A lone tryptophan sits on a helix of the target, a helix-turn-helix transcriptional regulator from Streptomyces, with charged residues and a hydrophobic patch nearby.

The target sequence was: MPAVTRLTQDRAGQSVCRVPDDVIDDGWIDREAARIGTRIRTVREYRGLTQETVFLAVPMNRAHYQEIEAGRANPTLRTLIRIARAIGVDLSELVT

The starting design, a 64-residue minibinder, was: SPAAELAEREYREHLELLSMFISQGHEALAESSSREERRDIRATIALLARAFDEVVRAHRAANQ

Computed backbone of the complex, before any changes:
Amino acid sequence: MPAVTRLTQDRAGQSVCRVPDDVIDDGWIDREAARIGTRIRTVREYRGLTQETVFLAVPMNRAHYQEIEAGRANPTLRTLIRIARAIGVDLSELVT
Amino acid sequence: SPAAELAEREYREHLELLSMFISQGHEALAESSSREERRDIRATIALLARAFDEVVRAHRAANQ
């Protein structure tokens, strides 16, 4: 299973400035976090559930759940399994 | 074209996401001592692997 590694510091012909870790790692991960958050919101609304019903059932705190739906958090697989269970859908509805 | 380049990037990022979650599944499996939990984790990994294969298959069909 390949992992994408793009960190390069090389003095040959091109200077590569090291940026803070939150900037270096926000590319594809941040875009996918936004897609997952939108997907979670869409599925929840289709099921007629409020955010409160879901985060109480997970359980997780309100702010953290809202960050996930907004795409500002990078939820782990375990967190997504718990959210899928709280909404009553297969994990595939959230990640494919 | 820009549209084709965006589609290719989104495809690769989707695969990266599925790969990352499969890796997280294997890590959880290695840390688990519960037979029931390991069974659930293996089922989740299998679901993610099928999703990965379907994404690859659909992309190949779209580019033939």

The binder's first helix ran from that tryptophan, Trp28, past the target's Arg31 and Glu32 to its hydrophobic Ile36, Leu77, Leu80 and Val95. The second helix met target Leu77, Arg78, Ile81 and Ser92. All structures and outcomes described here were computed from models of the interface, and none was measured.

Gly25→Val, in the binder's first helix, ranked far lower than the starting design. The glycine had only grazed target Leu77, and the mutant could not be placed reliably on the target. A branched side chain may have had no room at this close approach.

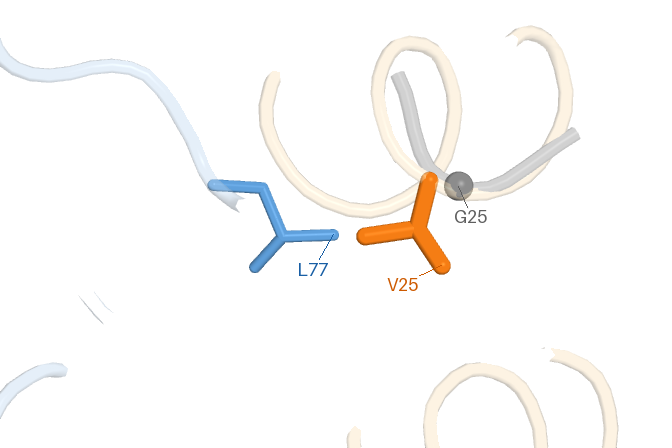
Gly25→Val is laid onto the earlier pose beside target Leu77, with the old residue in gray, the new in orange and target residues in blue. Only one of the repeated predictions is pictured each time, with dashes for its possible hydrogen bonds; the description keeps to bonds found in a majority of the models.

Leu17→Arg, also in the first helix, was predicted to be tolerated. Leucine had rested against target Glu32 and Ile36. In a shifted pose, arginine formed a salt bridge with Glu32 and a hydrogen bond to the backbone of target Val95, but left Ile36 and met the like charge of target Arg35. Gains and costs perhaps cancelled, and leucine was kept.

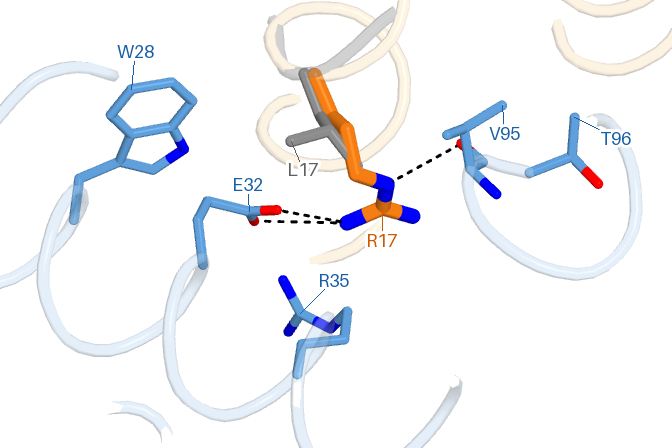
Leu17→Arg is shown with target Trp28, Glu32, Arg35, Val95 and Thr96, the old binder laid onto the new pose.

With Gln24→Tyr, the modelled interface deteriorated sharply. This first-helix glutamine had lain against target Leu77 and hydrogen-bonded to its backbone. A rigid ring probably could not reproduce that bond, although the mutant gave no dependable pose to inspect.

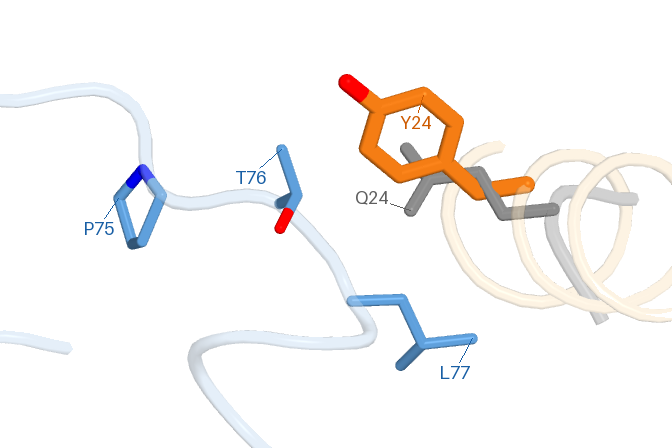
Gln24→Tyr is shown with target Pro75, Thr76 and Leu77.

Arg9→Glu, early in the first helix, gave a poorer predicted binder. Arginine had leaned on target Arg31 despite their shared charge. Glutamate made a salt bridge there instead, but lost the packing and sat near the negative target Asp25, costs that may have outweighed the new attraction.

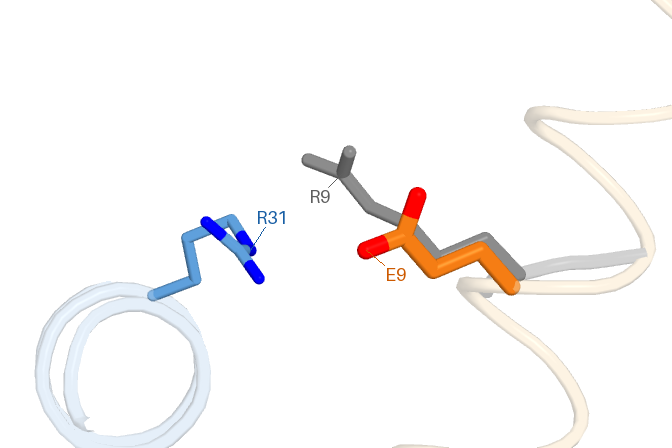
Arg9→Glu is shown beside target Arg31.

His14→Val was predicted to destabilize the complex greatly. From the first helix, histidine had contacted the target's terminal Thr96; with valine, the binder's placement became uncertain. A short, nonpolar side chain may suit that polar chain end poorly.

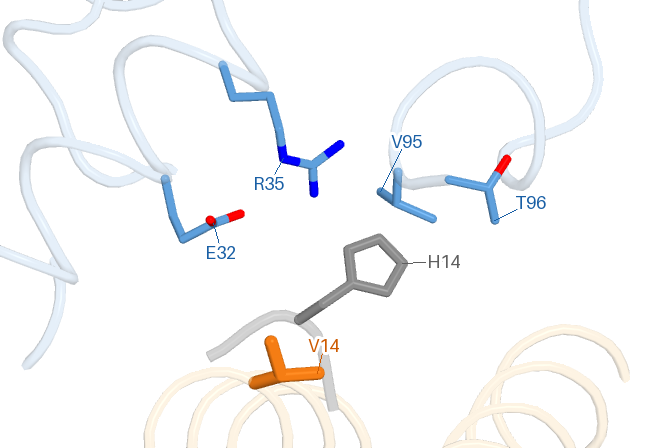
His14→Val is shown among target Glu32, Arg35, Val95 and Thr96.

Met20→Phe, in the first helix, ranked lower. Methionine had made no consistent contact, and phenylalanine merely brushed target Arg18. Binder Leu47 gained contact with target Asp90, but binder Thr44 and Leu48 both lost target Leu77, suggesting that the ring disturbed how the second helix sat.

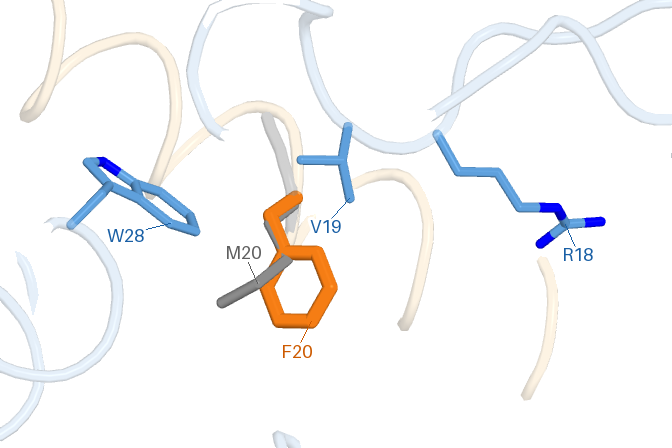
Met20→Phe is shown with target Arg18, Val19 and Trp28, the old binder laid onto the new pose.

Glu16→His left the ranking about the same. The first-helix glutamate had lain against target Trp28; histidine kept that contact and added target Ile24. As the pose shifted, binder Arg12 reached target Val23 and binder Leu17 reached Trp28. These extra contacts brought no clear benefit, and the substitution was dropped.

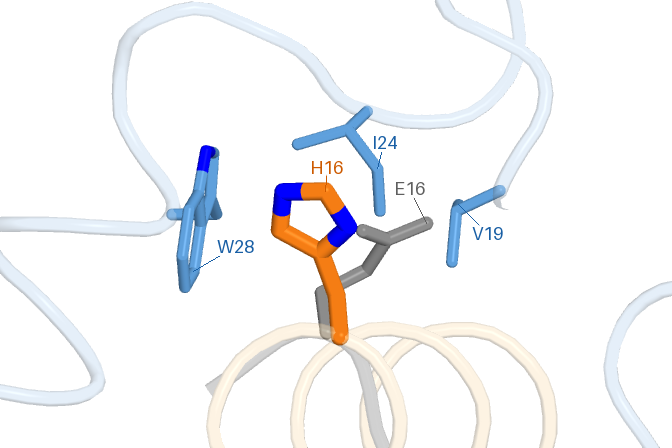
Glu16→His is shown with target Val19, Ile24 and Trp28, the old binder laid onto the new pose.

With His26→Tyr, the modelled interface neither clearly improved nor deteriorated. This first-helix histidine had no regular partner, whereas tyrosine met target Gln14 in an altered pose. That peripheral contact apparently added little, so histidine stayed.

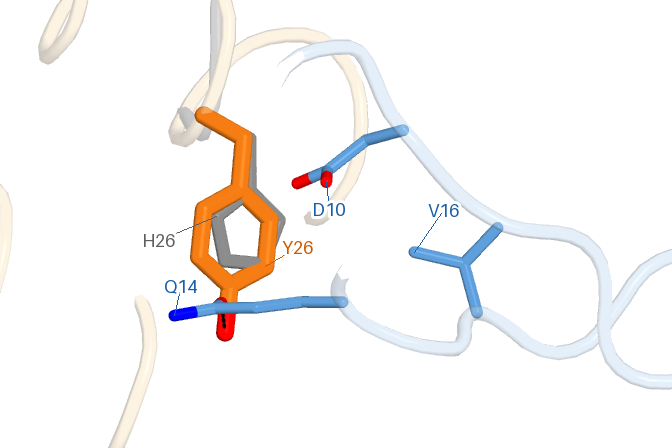
His26→Tyr is shown with target Asp10, Gln14 and Val16, the old binder laid onto the new pose.

His14→Trp was predicted to be severely damaging. Where histidine had rested against target Thr96, the larger ring left no trustworthy arrangement of the complex. Since the smaller valine had also fared badly, this position probably depended on histidine's particular size and polarity.

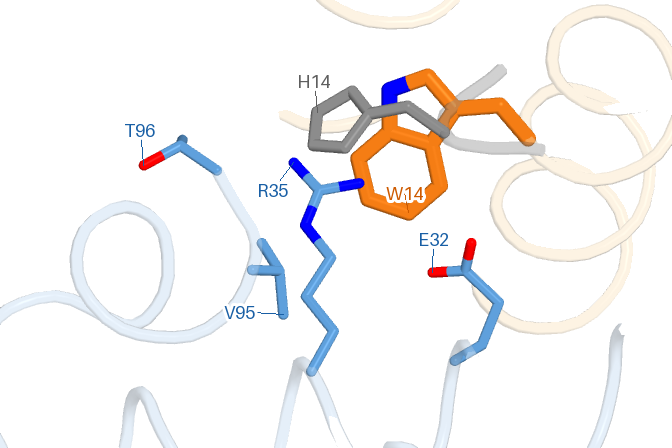
His14→Trp is shown among target Glu32, Arg35, Val95 and Thr96.

Leu47→Ala, in the second helix, was predicted to be tolerated but was not carried forward. Alanine gave up leucine's contact with target Ser92, and binder Leu48 came away from target Leu77. The shifted pose may have compensated, bringing binder His14, His26 and Phe52 against target Arg35, Gln14 and Leu7, respectively.

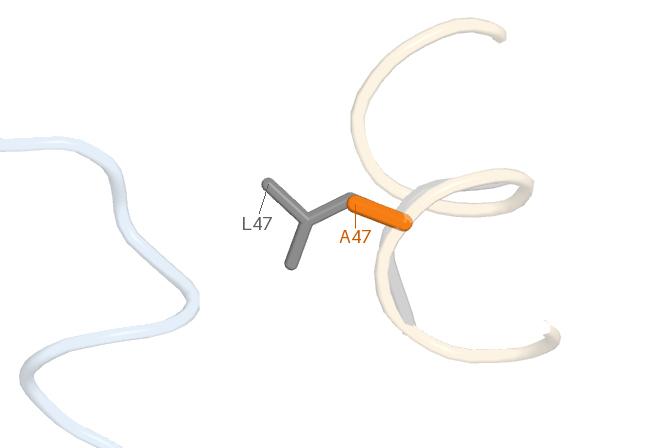
Leu47→Ala is shown with the old binder laid onto the new pose and no target residue near enough to draw.

Leu48→Lys, at the next position along, gave a much poorer predicted binder. Leucine had sat against target Leu77, and the mutant's position on the target could not be established. Bringing a charge into this hydrophobic patch would probably mean stripping it of water without supplying a partner.

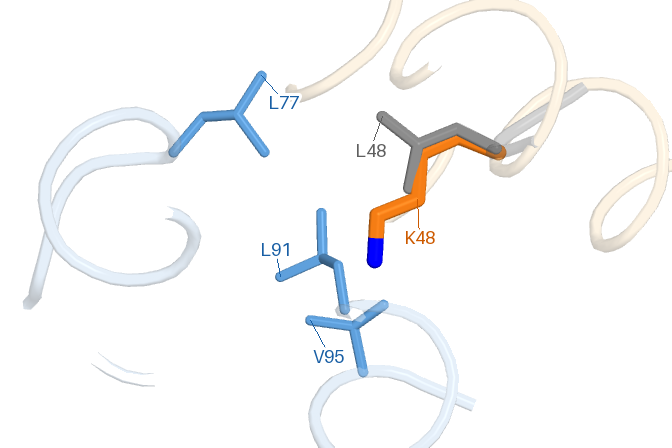
Leu48→Lys is laid onto the earlier pose with target Leu77, Leu91 and Val95.

Glu13→Asp, in the first helix, ranked far higher and replaced the starting design as the best design so far. Both acids lay against target Trp28 and Glu32, formed a salt bridge with target Arg31 and faced the like charge of Glu32. The contacts therefore did not explain the gain. Aspartate, shorter by one methylene group, may have made the same interactions with less strain.

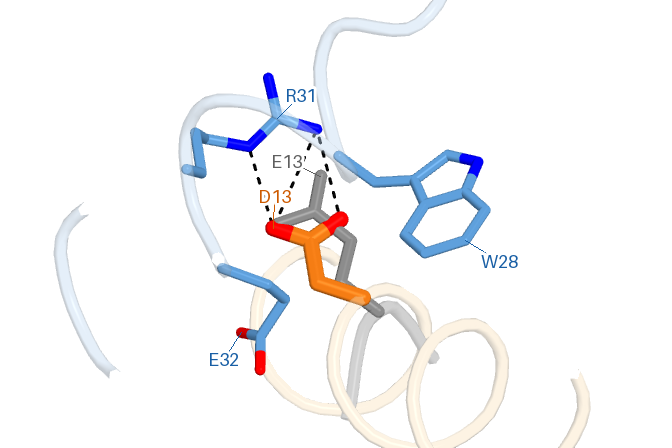
Glu13→Asp is shown with target Trp28, Arg31 and Glu32.

Ala51→Leu, added to the second helix of that design, was predicted to stabilize the complex and was retained. Alanine had only skimmed target Thr96, whereas leucine settled against target Ser92. Binder Leu47 also reached target Leu91, and binder His14 exchanged a hydrogen bond to target Arg35 for one to the backbone of target Val95. The larger side chain plausibly filled space beside the target's last helix.

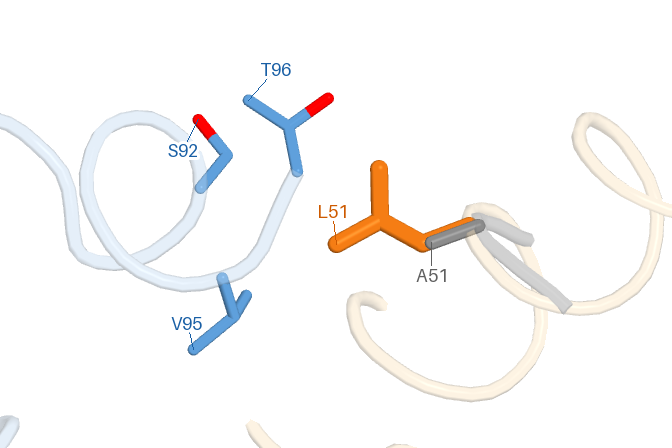
Ala51→Leu is shown with target Ser92, Val95 and Thr96.

With Ala28→Met, late in the first helix, the modelled interface improved. Alanine had lacked a consistent partner, but methionine extended to target Leu77 and Arg78. Its flexible, nonpolar chain probably suited both the leucine and the hydrocarbon stem of the arginine. Met28 joined Asp13 and Leu51 in the best design so far.

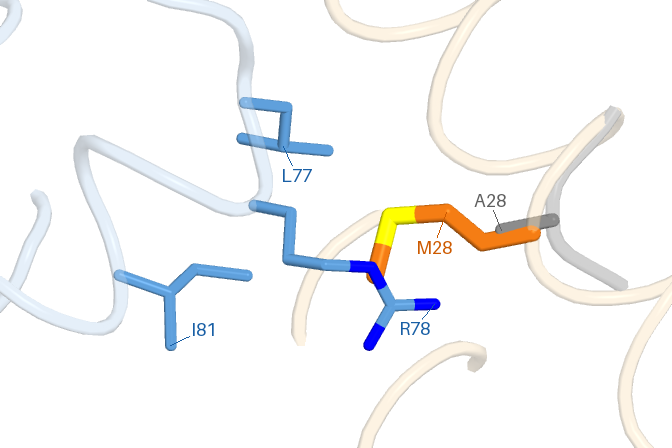
Ala28→Met is shown with target Leu77, Arg78 and Ile81.

Asp13→Phe ranked far below the best design so far. The ring touched target Trp28 and Arg31, but gave up the salt bridge to Arg31 and the contact with target Glu32. Binder Arg9, Met20 and Leu47 also came away from target Arg31, Trp28 and Leu91, respectively. Taken with the glutamate comparison, this suggested that both negative charge and a compact shape mattered here.

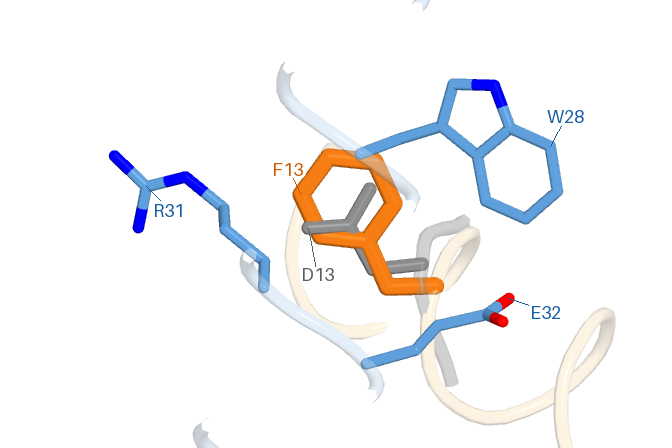
Asp13→Phe is shown with target Trp28, Arg31 and Glu32.

Thr44→Ser, in the second helix, was predicted to be roughly neutral. Threonine had pressed against target Leu77, while serine, lacking its methyl group, only brushed target Ile81 and Leu91. Binder Phe21 gained contact with target Thr76, and binder Asp40 formed a salt bridge with target Arg85, perhaps offsetting the loss. Threonine was kept.

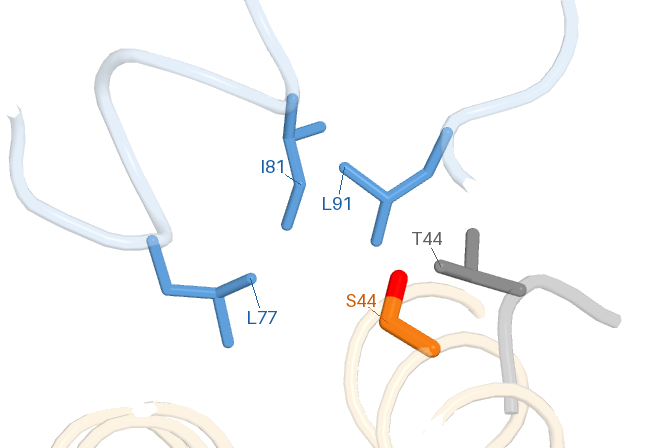
Thr44→Ser is shown with target Leu77, Ile81 and Leu91.

Leu47→Val ranked about level with the best design so far and was not adopted. Leucine had contacted target Leu91 and Ser92; the shorter valine scarcely reached Ser92. As alanine had also been tolerated, a large side chain here appeared to contribute little.

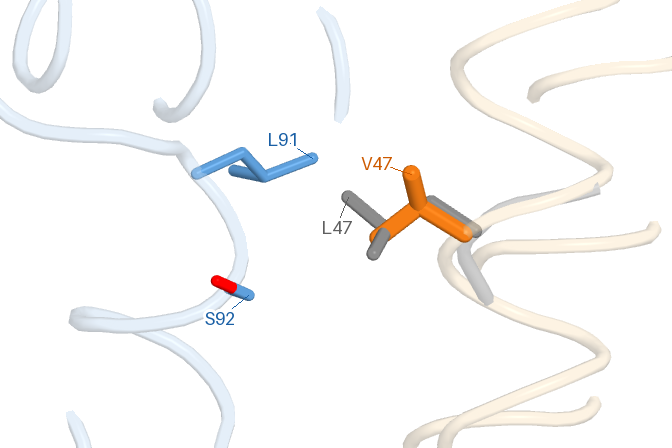
Leu47→Val is shown with target Leu91 and Ser92.

The best design overall carried Glu13→Asp + Ala28→Met + Ala51→Leu. It ranked far higher than the starting design, and its interface was predicted with confidence.

Its sequence was: SPAAELAEREYRDHLELLSMFISQGHEMLAESSSREERRDIRATIALLARLFDEVVRAHRAANQ

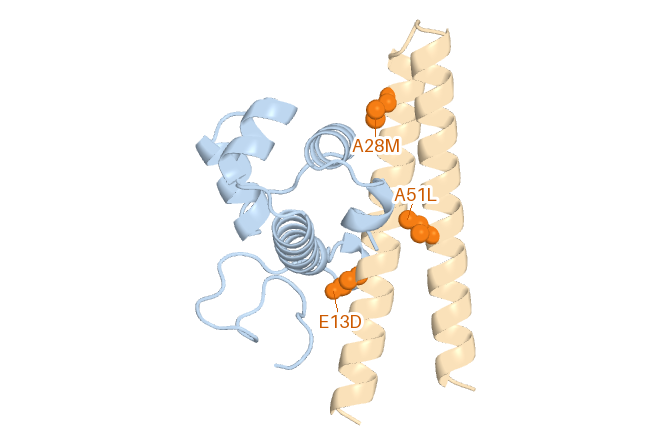
The whole final complex is shown with the target in pale blue, the binder in pale orange and the substituted side chains Asp13, Met28 and Leu51 as orange spheres.

Against this target, the predictions favored nonpolar cover for the hydrophobic patch around Leu77. Binder Phe21, never varied, spanned target Ile36, Leu77, Leu80 and Val95, flanked by binder Leu17 and Leu48. Methionine at binder position 28 and leucine at 51 extended that packing toward target Arg78 and Ser92. The preferred polar residues were specific: a short acid at position 13 beside target Trp28 and Arg31, histidine at 14 against the target's chain end, and glutamine at 24 bonded to the backbone of target Leu77.

The predictions disfavored replacing binder Gly25 with a branched side chain, placing a positive charge at 48, exchanging His14 for valine or tryptophan, and introducing aromatic rings at 13, 20 or 24. Arginine was preferred to glutamate at 9, even though only glutamate offered a salt bridge. Binder positions 16, 17, 26, 44 and 47 tolerated the substitutions tried, without a clear predicted gain.